# Substitutions in a minibinder against a DUF2442 domain-containing protein

A histidine sits in a loop of the target, a bacterial DUF2442 domain-containing protein, in a site that also includes an acidic strand and a partly hydrophobic helix. The binder is a 77-residue helical miniprotein. All structures and binding outcomes here are computed predictions, and none comes from an experiment.

Target sequence: MLSINSAKYADKYNLQLTFNNGREGMVNLEDIVLKDKRKIFLKLKDISNFKNFKVDHSTVVWFNELDLAPEYLFYLAFKEDKNLQGQFKKWGYIA

Starting binder: MSEVERVRRELKELLREALEELERSGFDEEVYLRLKRRLLKEFKRLEKENPAFKEVVDEIFSMFSYPIKKNLERFFQ

Backbone model:
Amino acid sequence: MLSINSAKYADKYNLQLTFNNGREGMVNLEDIVLKDKRKIFLKLKDISNFKNFKVDHSTVVWFNELDLAPEYLFYLAFKEDKNLQGQFKKWGYIA
Amino acid sequence: MSEVERVRRELKELLREALEELERSGFDEEVYLRLKRRLLKEFKRLEKENPAFKEVVDEIFSMFSYPIKKNLERFFQ
């Protein structure tokens, strides 16, 4: 099971993550926070709320109720990695 | 059957019911949040009852994380 070992606020809407498979990467959450119109992300537009996350249940959690799948975070961190495109297709994140 | 396996079975059934309700709603955002809060309450109760249940709780927790996709349902098969 893919999981998040640690998360650190970097800047803007970016988090530096360490995964349990030994990989580390920067995740840009700008599209989820600023361009996604779903109500569950509205509070994260406030940068102080965005920075107020924790690693719990092996993933990144806000407000004890909003969390992102580790596989999705991994996809966002490594989506340009040509060796991982088959995995992202298998997970359904790309066509 | 061990207590951990009983809890795993119980949580899988709760998750299955939640995913079915969410799918019937067309993956409605407010339905997702209501179901998530219900699951979180149960997870907290189980972890307080016995810390040994945390591994099973984390397993089930990860199956109801955003974004929810049709392929997530396959983890029950």
């Amino acid at each position: 099971m893919l999981s998040i070992n640690s998360a650190k606020y970097a800047d803007k809407y970016n988090l530096q993550l360490t995964f349990n498979n030994g990989r580390e990467g920067m995740v840009n959450l700008e599209d989820i926070v600023l361009k996604d119109k779903r109500k569950i992300f509205l509070k994260l537009k406030d940068i102080s709320n965005f920075k107020n996350f924790k690693v719990d249940h092996s993933t990144v959690v806000w407000f004890n109720e909003l969390d992102l799948a580790p596989e999705y975070l991994f996809y966002l961190a490594f989506k340009e990695d040509k060796n991982l495109q088959g995995q992202f297709k298998k997970w359904g994140y790309i066509a | 059957m061990s207590e951990v396996e009983r809890v795993r079975r119980e949580l899988k059934e709760l998750l299955r019911e939640a995913l079915e309700e969410l799918e019937r709603s067309g993956f409605d955002e407010e339905v997702y949040l209501r179901l998530k809060r219900r699951l979180l309450k149960e997870f907290k109760r189980l972890e307080k009852e016995n810390p040994a249940f945390k591994e099973v709780v984390d397993e089930i927790f990860s199956m109801f994380s955003y974004p929810i996709k049709k392929n997530l349902e396959r983890f029950f098969q």

Each round makes substitutions in the binder, working from the best design so far and comparing against it.

## Round 1: S65V

Binder loop residue S65 hydrogen-bonds to target D67 and rests against A69. Note on S65V: it greatly weakens predicted affinity for the target. The variant has no reliable placement and is dropped. Valine lacks the hydroxyl for that hydrogen bond, and its branching may crowd the loop.

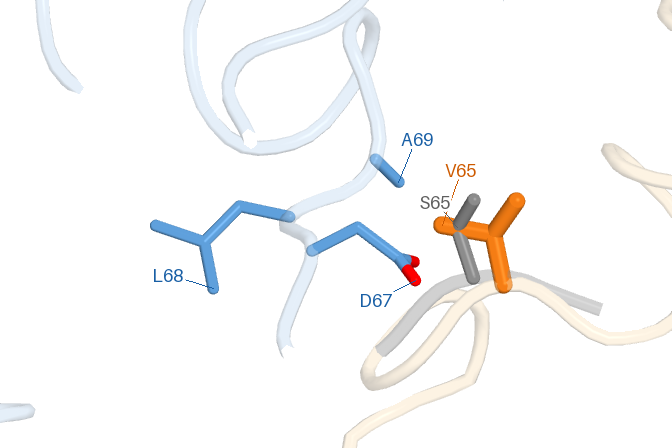
S65V, with the old side chain in gray, the new one in orange, and target D67, L68 and A69 in blue. The close-ups each come from a single predicted structure, whose polar contacts are dashed; the text follows the consensus of the predictions, so the two can differ.

## Round 2: Y66K

Binder loop residue Y66 lies against target R38, F41 and L68, and its backbone hydrogen-bonds to those of D67 and A69. The Y66K substitution severely compromises predicted affinity. No dependable complex emerges, and tyrosine stays. Lysine probably suits the nonpolar surface poorly and brings a positive charge near target R38.

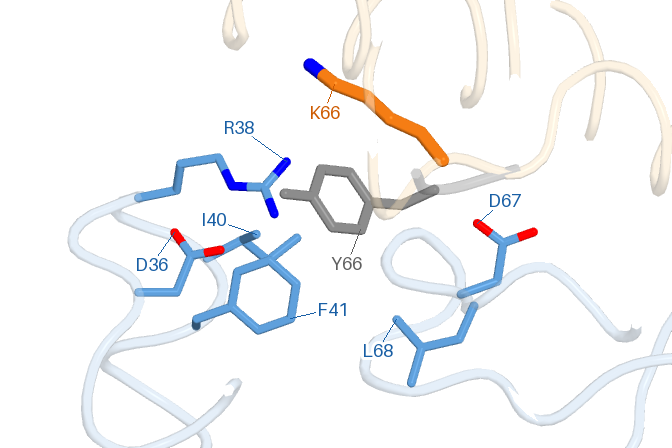
Y66K with target R38, F41 and L68.

## Round 3: K69P

Binder loop residue K69 only grazes target Y93. When you put K69P into the binder, predicted affinity roughly holds. Proline makes no persistent contact, suggesting that the lysine contributes little. With no gain, K69 stays.

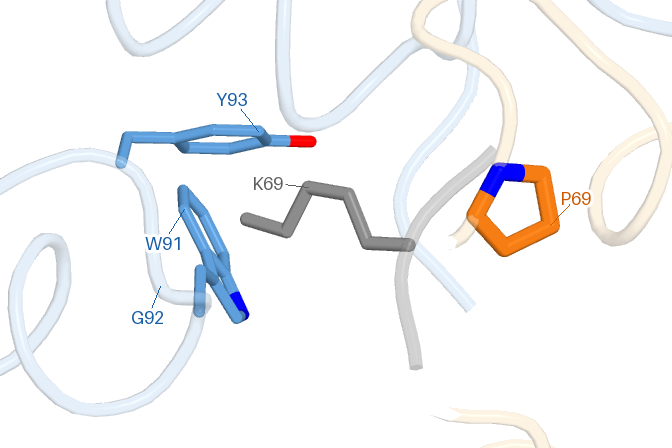
K69P with target W91, G92 and Y93.

## Round 4: D58H

D58, in binder helix 3, touches and hydrogen-bonds to target H57. With D58H applied, predicted binding is reduced. The variant's position on the target is uncertain, and it is set aside. A bulky imidazole may be a poorer partner for the target histidine than a carboxylate.

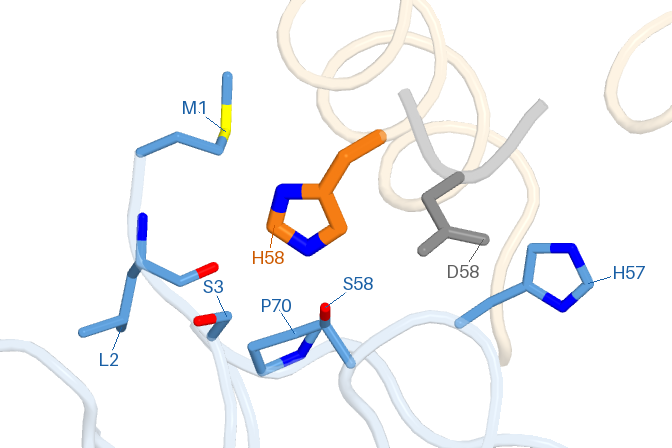
D58H with target M1, H57 and S58.

## Round 5: Y66D

This substitution replaces the binder's loop tyrosine, which covers target R38, F41 and L68. Taken alone, Y66D is predicted to bind less tightly than the best design so far. It cannot be placed reliably and is dropped. Aspartate could in principle pair with target R38, but is probably too short and polar to cover F41.

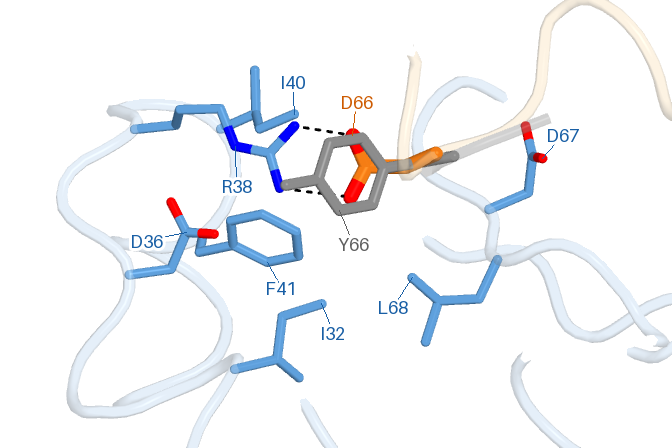
Y66D with target D36, R38, F41 and L68.

## Round 6: D58E

The helix 3 aspartate, hydrogen-bonded to target H57, is lengthened by one methylene. D58E probably improves binding, according to the prediction. Glutamate still lies against H57 but hydrogen-bonds to target S58. Keeping the charge while engaging that serine may explain the gain. D58E is carried forward.

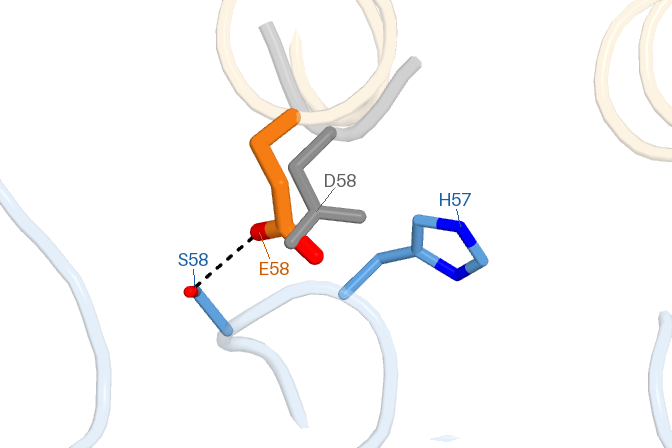
D58E with target H57 and S58.

## Round 7: E58D and F61H

Both positions lie in binder helix 3, where E58 contacts target H57 and S58, and F61 leans on target H57, T59 and D67. Note on E58D with F61H: the pair improves predicted affinity, and both are carried forward.

Binder D58 now hydrogen-bonds to target H57 and S58, while H61 keeps a ring against H57 and hydrogen-bonds to target D67. Elsewhere, binder E47 loses a hydrogen bond to H57, and target D67 loses its packing with binder S65 and its backbone bond with binder Y66. Because E58D restores the original residue, F61H alone separates this design from the start and accounts for the gain over it. A polar ring plausibly suits the nearby carboxylate better than phenylalanine.

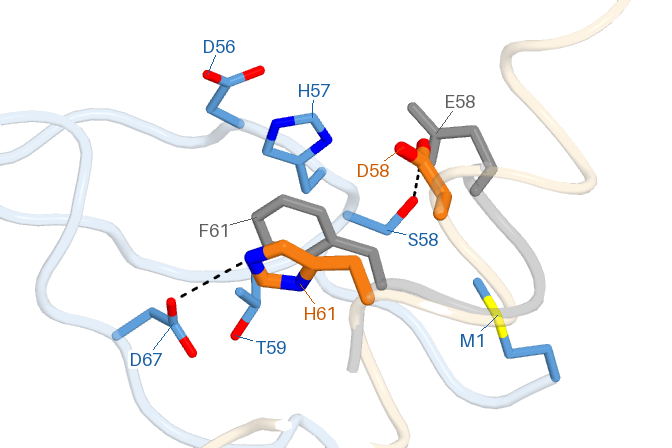
F61H and E58D with target H57, S58, T59 and D67.

## Round 8: Y66L

Binder Y66 now hydrogen-bonds to target D36 and R38 while lying against R38, F41 and L68. The Y66L substitution boosts predicted affinity and is kept. Leucine contacts target F41 and preserves the backbone bond to A69, but gives up the bonds to D36 and R38. Given the lysine and aspartate results, hydrophobic fit seems to matter most here.

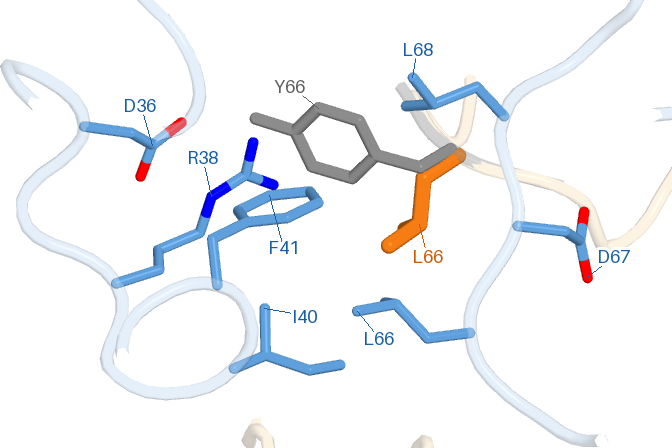
Binder Y66L with target D36, R38, I40 and F41.

## Round 9: R37L and P67S

R37, in binder helix 2, forms a salt bridge with target E65, and binder loop residue P67 rests on target Y72. When you put R37L and P67S into the binder, predicted affinity falls sharply. No trustworthy arrangement results, and neither is kept. Losing the charge pair, loosening the loop, or both could be responsible.

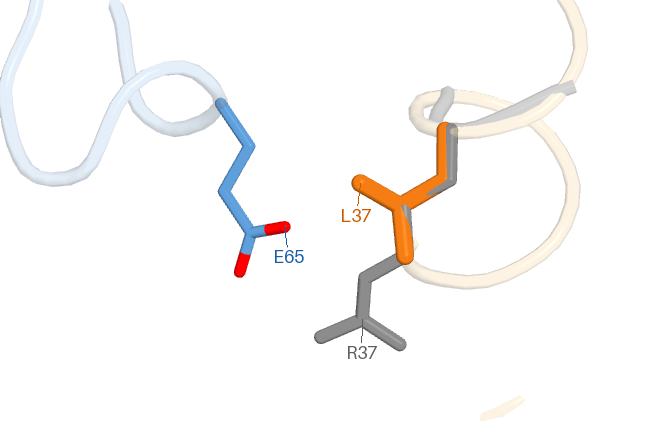
R37L with target E65, the variant overlaid on the earlier design's pose.

## Round 10: F43L and S65K

F43, in binder helix 2, brushes target H57, while binder S65 hydrogen-bonds to target D67 and touches A69. With F43L and S65K applied, predicted binding is greatly reduced. The variant has no reliable placement and is dropped. Loss of the small hydroxyl side chain would fit round 1, but the two effects cannot be separated.

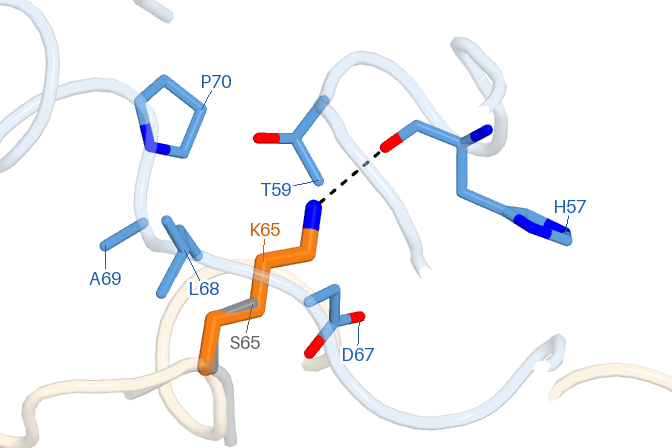
S65K with target D67, L68 and A69.

## Round 11: H61S

H61, in binder helix 3, sits against target H57 and D67 and hydrogen-bonds to the latter. Taken alone, H61S is expected to bind far less tightly than the best design so far. Serine retains only the H57 contact, probably because it is too short to reach the aspartate. H61 stays.

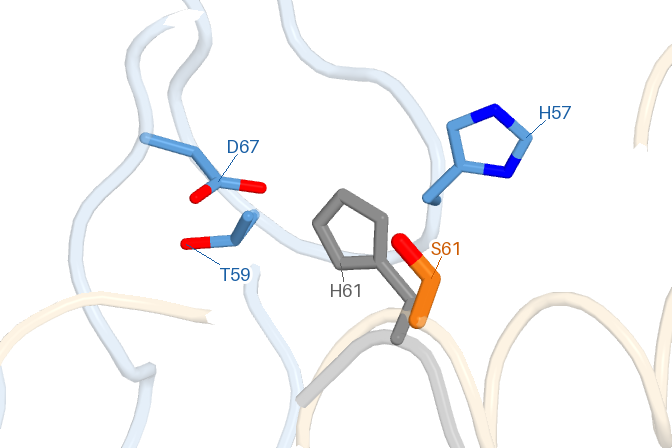
H61S with target H57, T59 and D67.

## Round 12: E29D

E29, in binder helix 2, lies along target R38, K39 and I40, hydrogen-bonding to the backbone of K39 and I40. E29D makes little difference to predicted binding. Aspartate keeps the K39 bond, loses the I40 bond and gains a salt bridge with R38, changes that may offset each other. E29 stays.

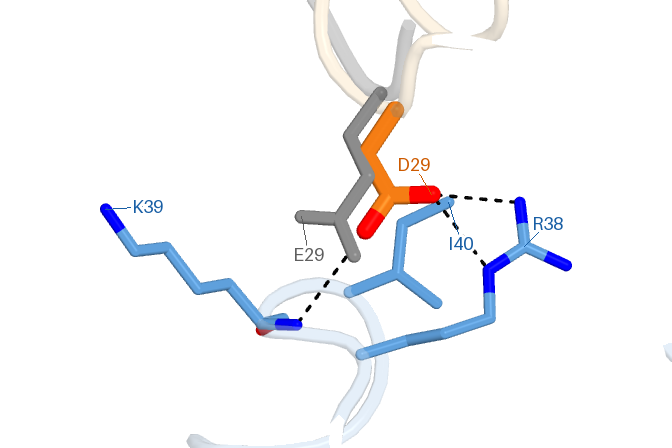
E29D with target R38, K39 and I40.

## Round 13: R37K

The helix 2 arginine that pairs with target E65 becomes lysine. Note on R37K: it weakens predicted affinity by a wide margin. Lysine makes only glancing contact with E65, so charge alone appears insufficient. The bridge probably needs arginine's reach and broad guanidinium group, and R37 stays.

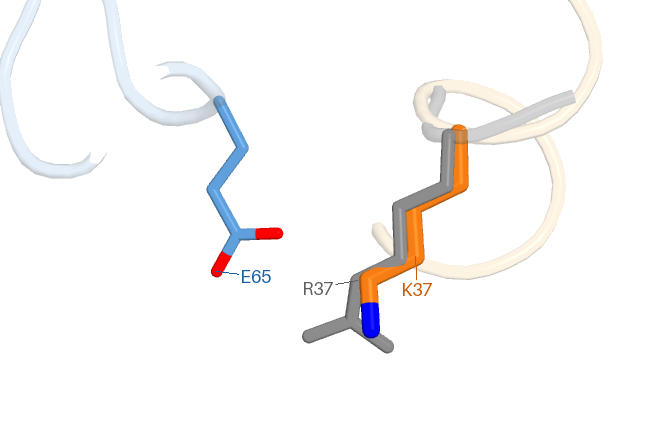
R37K with target E65.

## Round 14: L33G

L33, in binder helix 2, sits against target I40. The L33G substitution heavily compromises predicted affinity and is dropped. Glycine makes no lasting contact. Elsewhere, binder E47 regains its hydrogen bond to target H57, and binder D58 stops packing against target S58. Glycine likely leaves I40 less covered and may destabilize the binder helix.

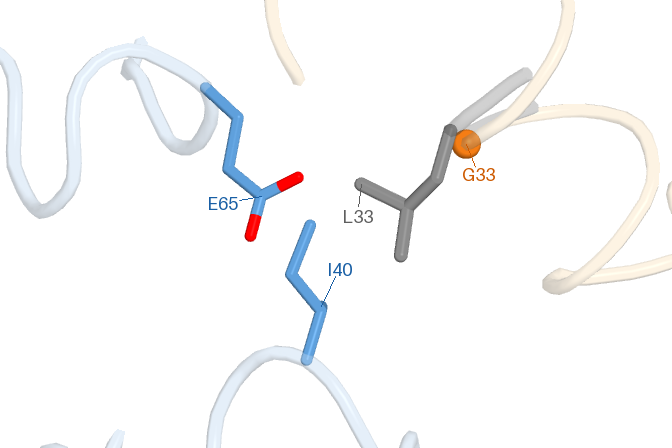
L33G with target I40 and E65.

## Round 15: Y32F

Y32, also in binder helix 2, touches target I40. When you put Y32F into the binder, predicted affinity falls. Phenylalanine holds no consistent contact, although binder K70 now meets target G92. The hydroxyl may help seat the ring, but the contacts do not show how. Y32 stays.

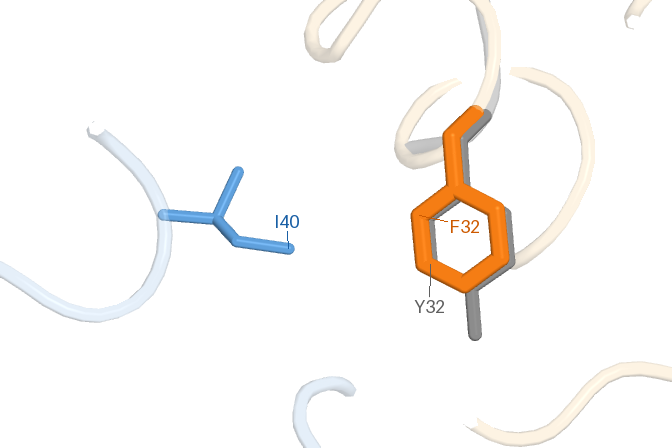
Y32F with target I40.

## Round 16: E47L

E47, in binder helix 2, only skims target H57. With E47L applied, predicted binding is enhanced, and the substitution is carried forward. Leucine touches H57 just as lightly, so the contacts do not explain the gain.

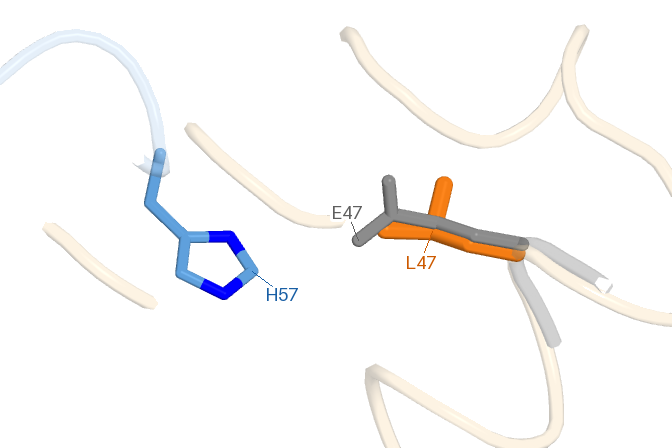
E47L with target H57.

## Round 17: F43L and K69S

F43, in binder helix 2, now rests against target H57, while binder loop residue K69 grazes target W91 and Y93. Taken together, F43L and K69S are predicted to give much weaker binding than the best design so far. Neither new residue keeps a stable contact, and both are dropped. The tolerance of K69P hints that the lost phenyl ring matters more, but F43L is never tested alone.

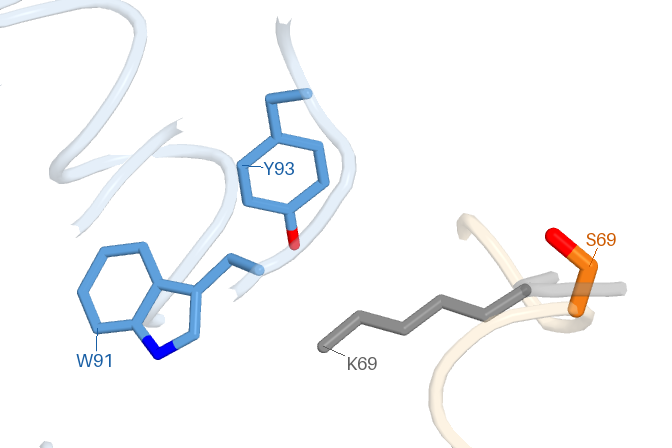
K69S with target W91 and Y93.

## The best design overall

The round 16 design carries E47L, F61H and Y66L, with position 58 back at aspartate. It is predicted to bind far better than the start, and its interface is modelled with confidence.

Final binder: MSEVERVRRELKELLREALEELERSGFDEEVYLRLKRRLLKEFKRLLKENPAFKEVVDEIHSMFSLPIKKNLERFFQ

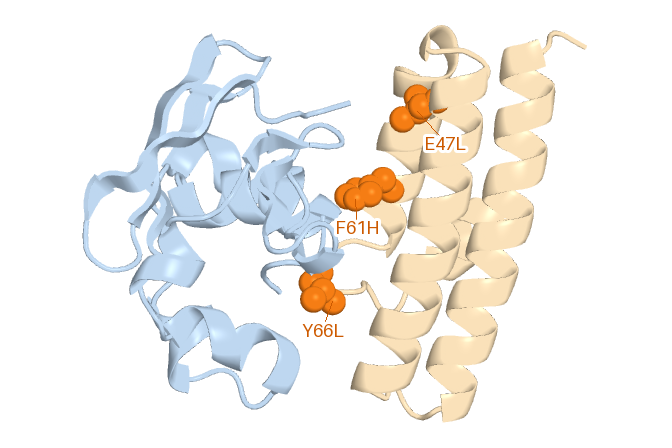
The final complex, with the target pale blue, the binder pale orange and side chains that differ from the start as orange spheres.

## What this target wants from a binder

Around target H57 and S58, the predictions favor a carboxylate at binder position 58 and a histidine at 61 that also reaches target D67. Binder F43 lies against H57 and is probably worth keeping. Leucine is favored over glutamate at 47, for unclear reasons.

Along the acidic strand, they favor arginine at binder 37 for target E65 and serine at binder 65 for target D67. Binder K36, never varied, also forms a salt bridge with D67.

Over target I40 and F41, they favor hydrophobic cover from binder Y32, L33 and L66. In the final complex, the backbone of binder L66 also pairs with target D67 and A69, and binder P67 rests on target Y72. Binder position 29 accepts either acid, and 69 tolerates proline.

The predictions argue against a charge at binder 66, valine at 65, histidine at 58, serine at 61 and glycine at 33. Even the conservative substitutions R37K and Y32F cost predicted affinity.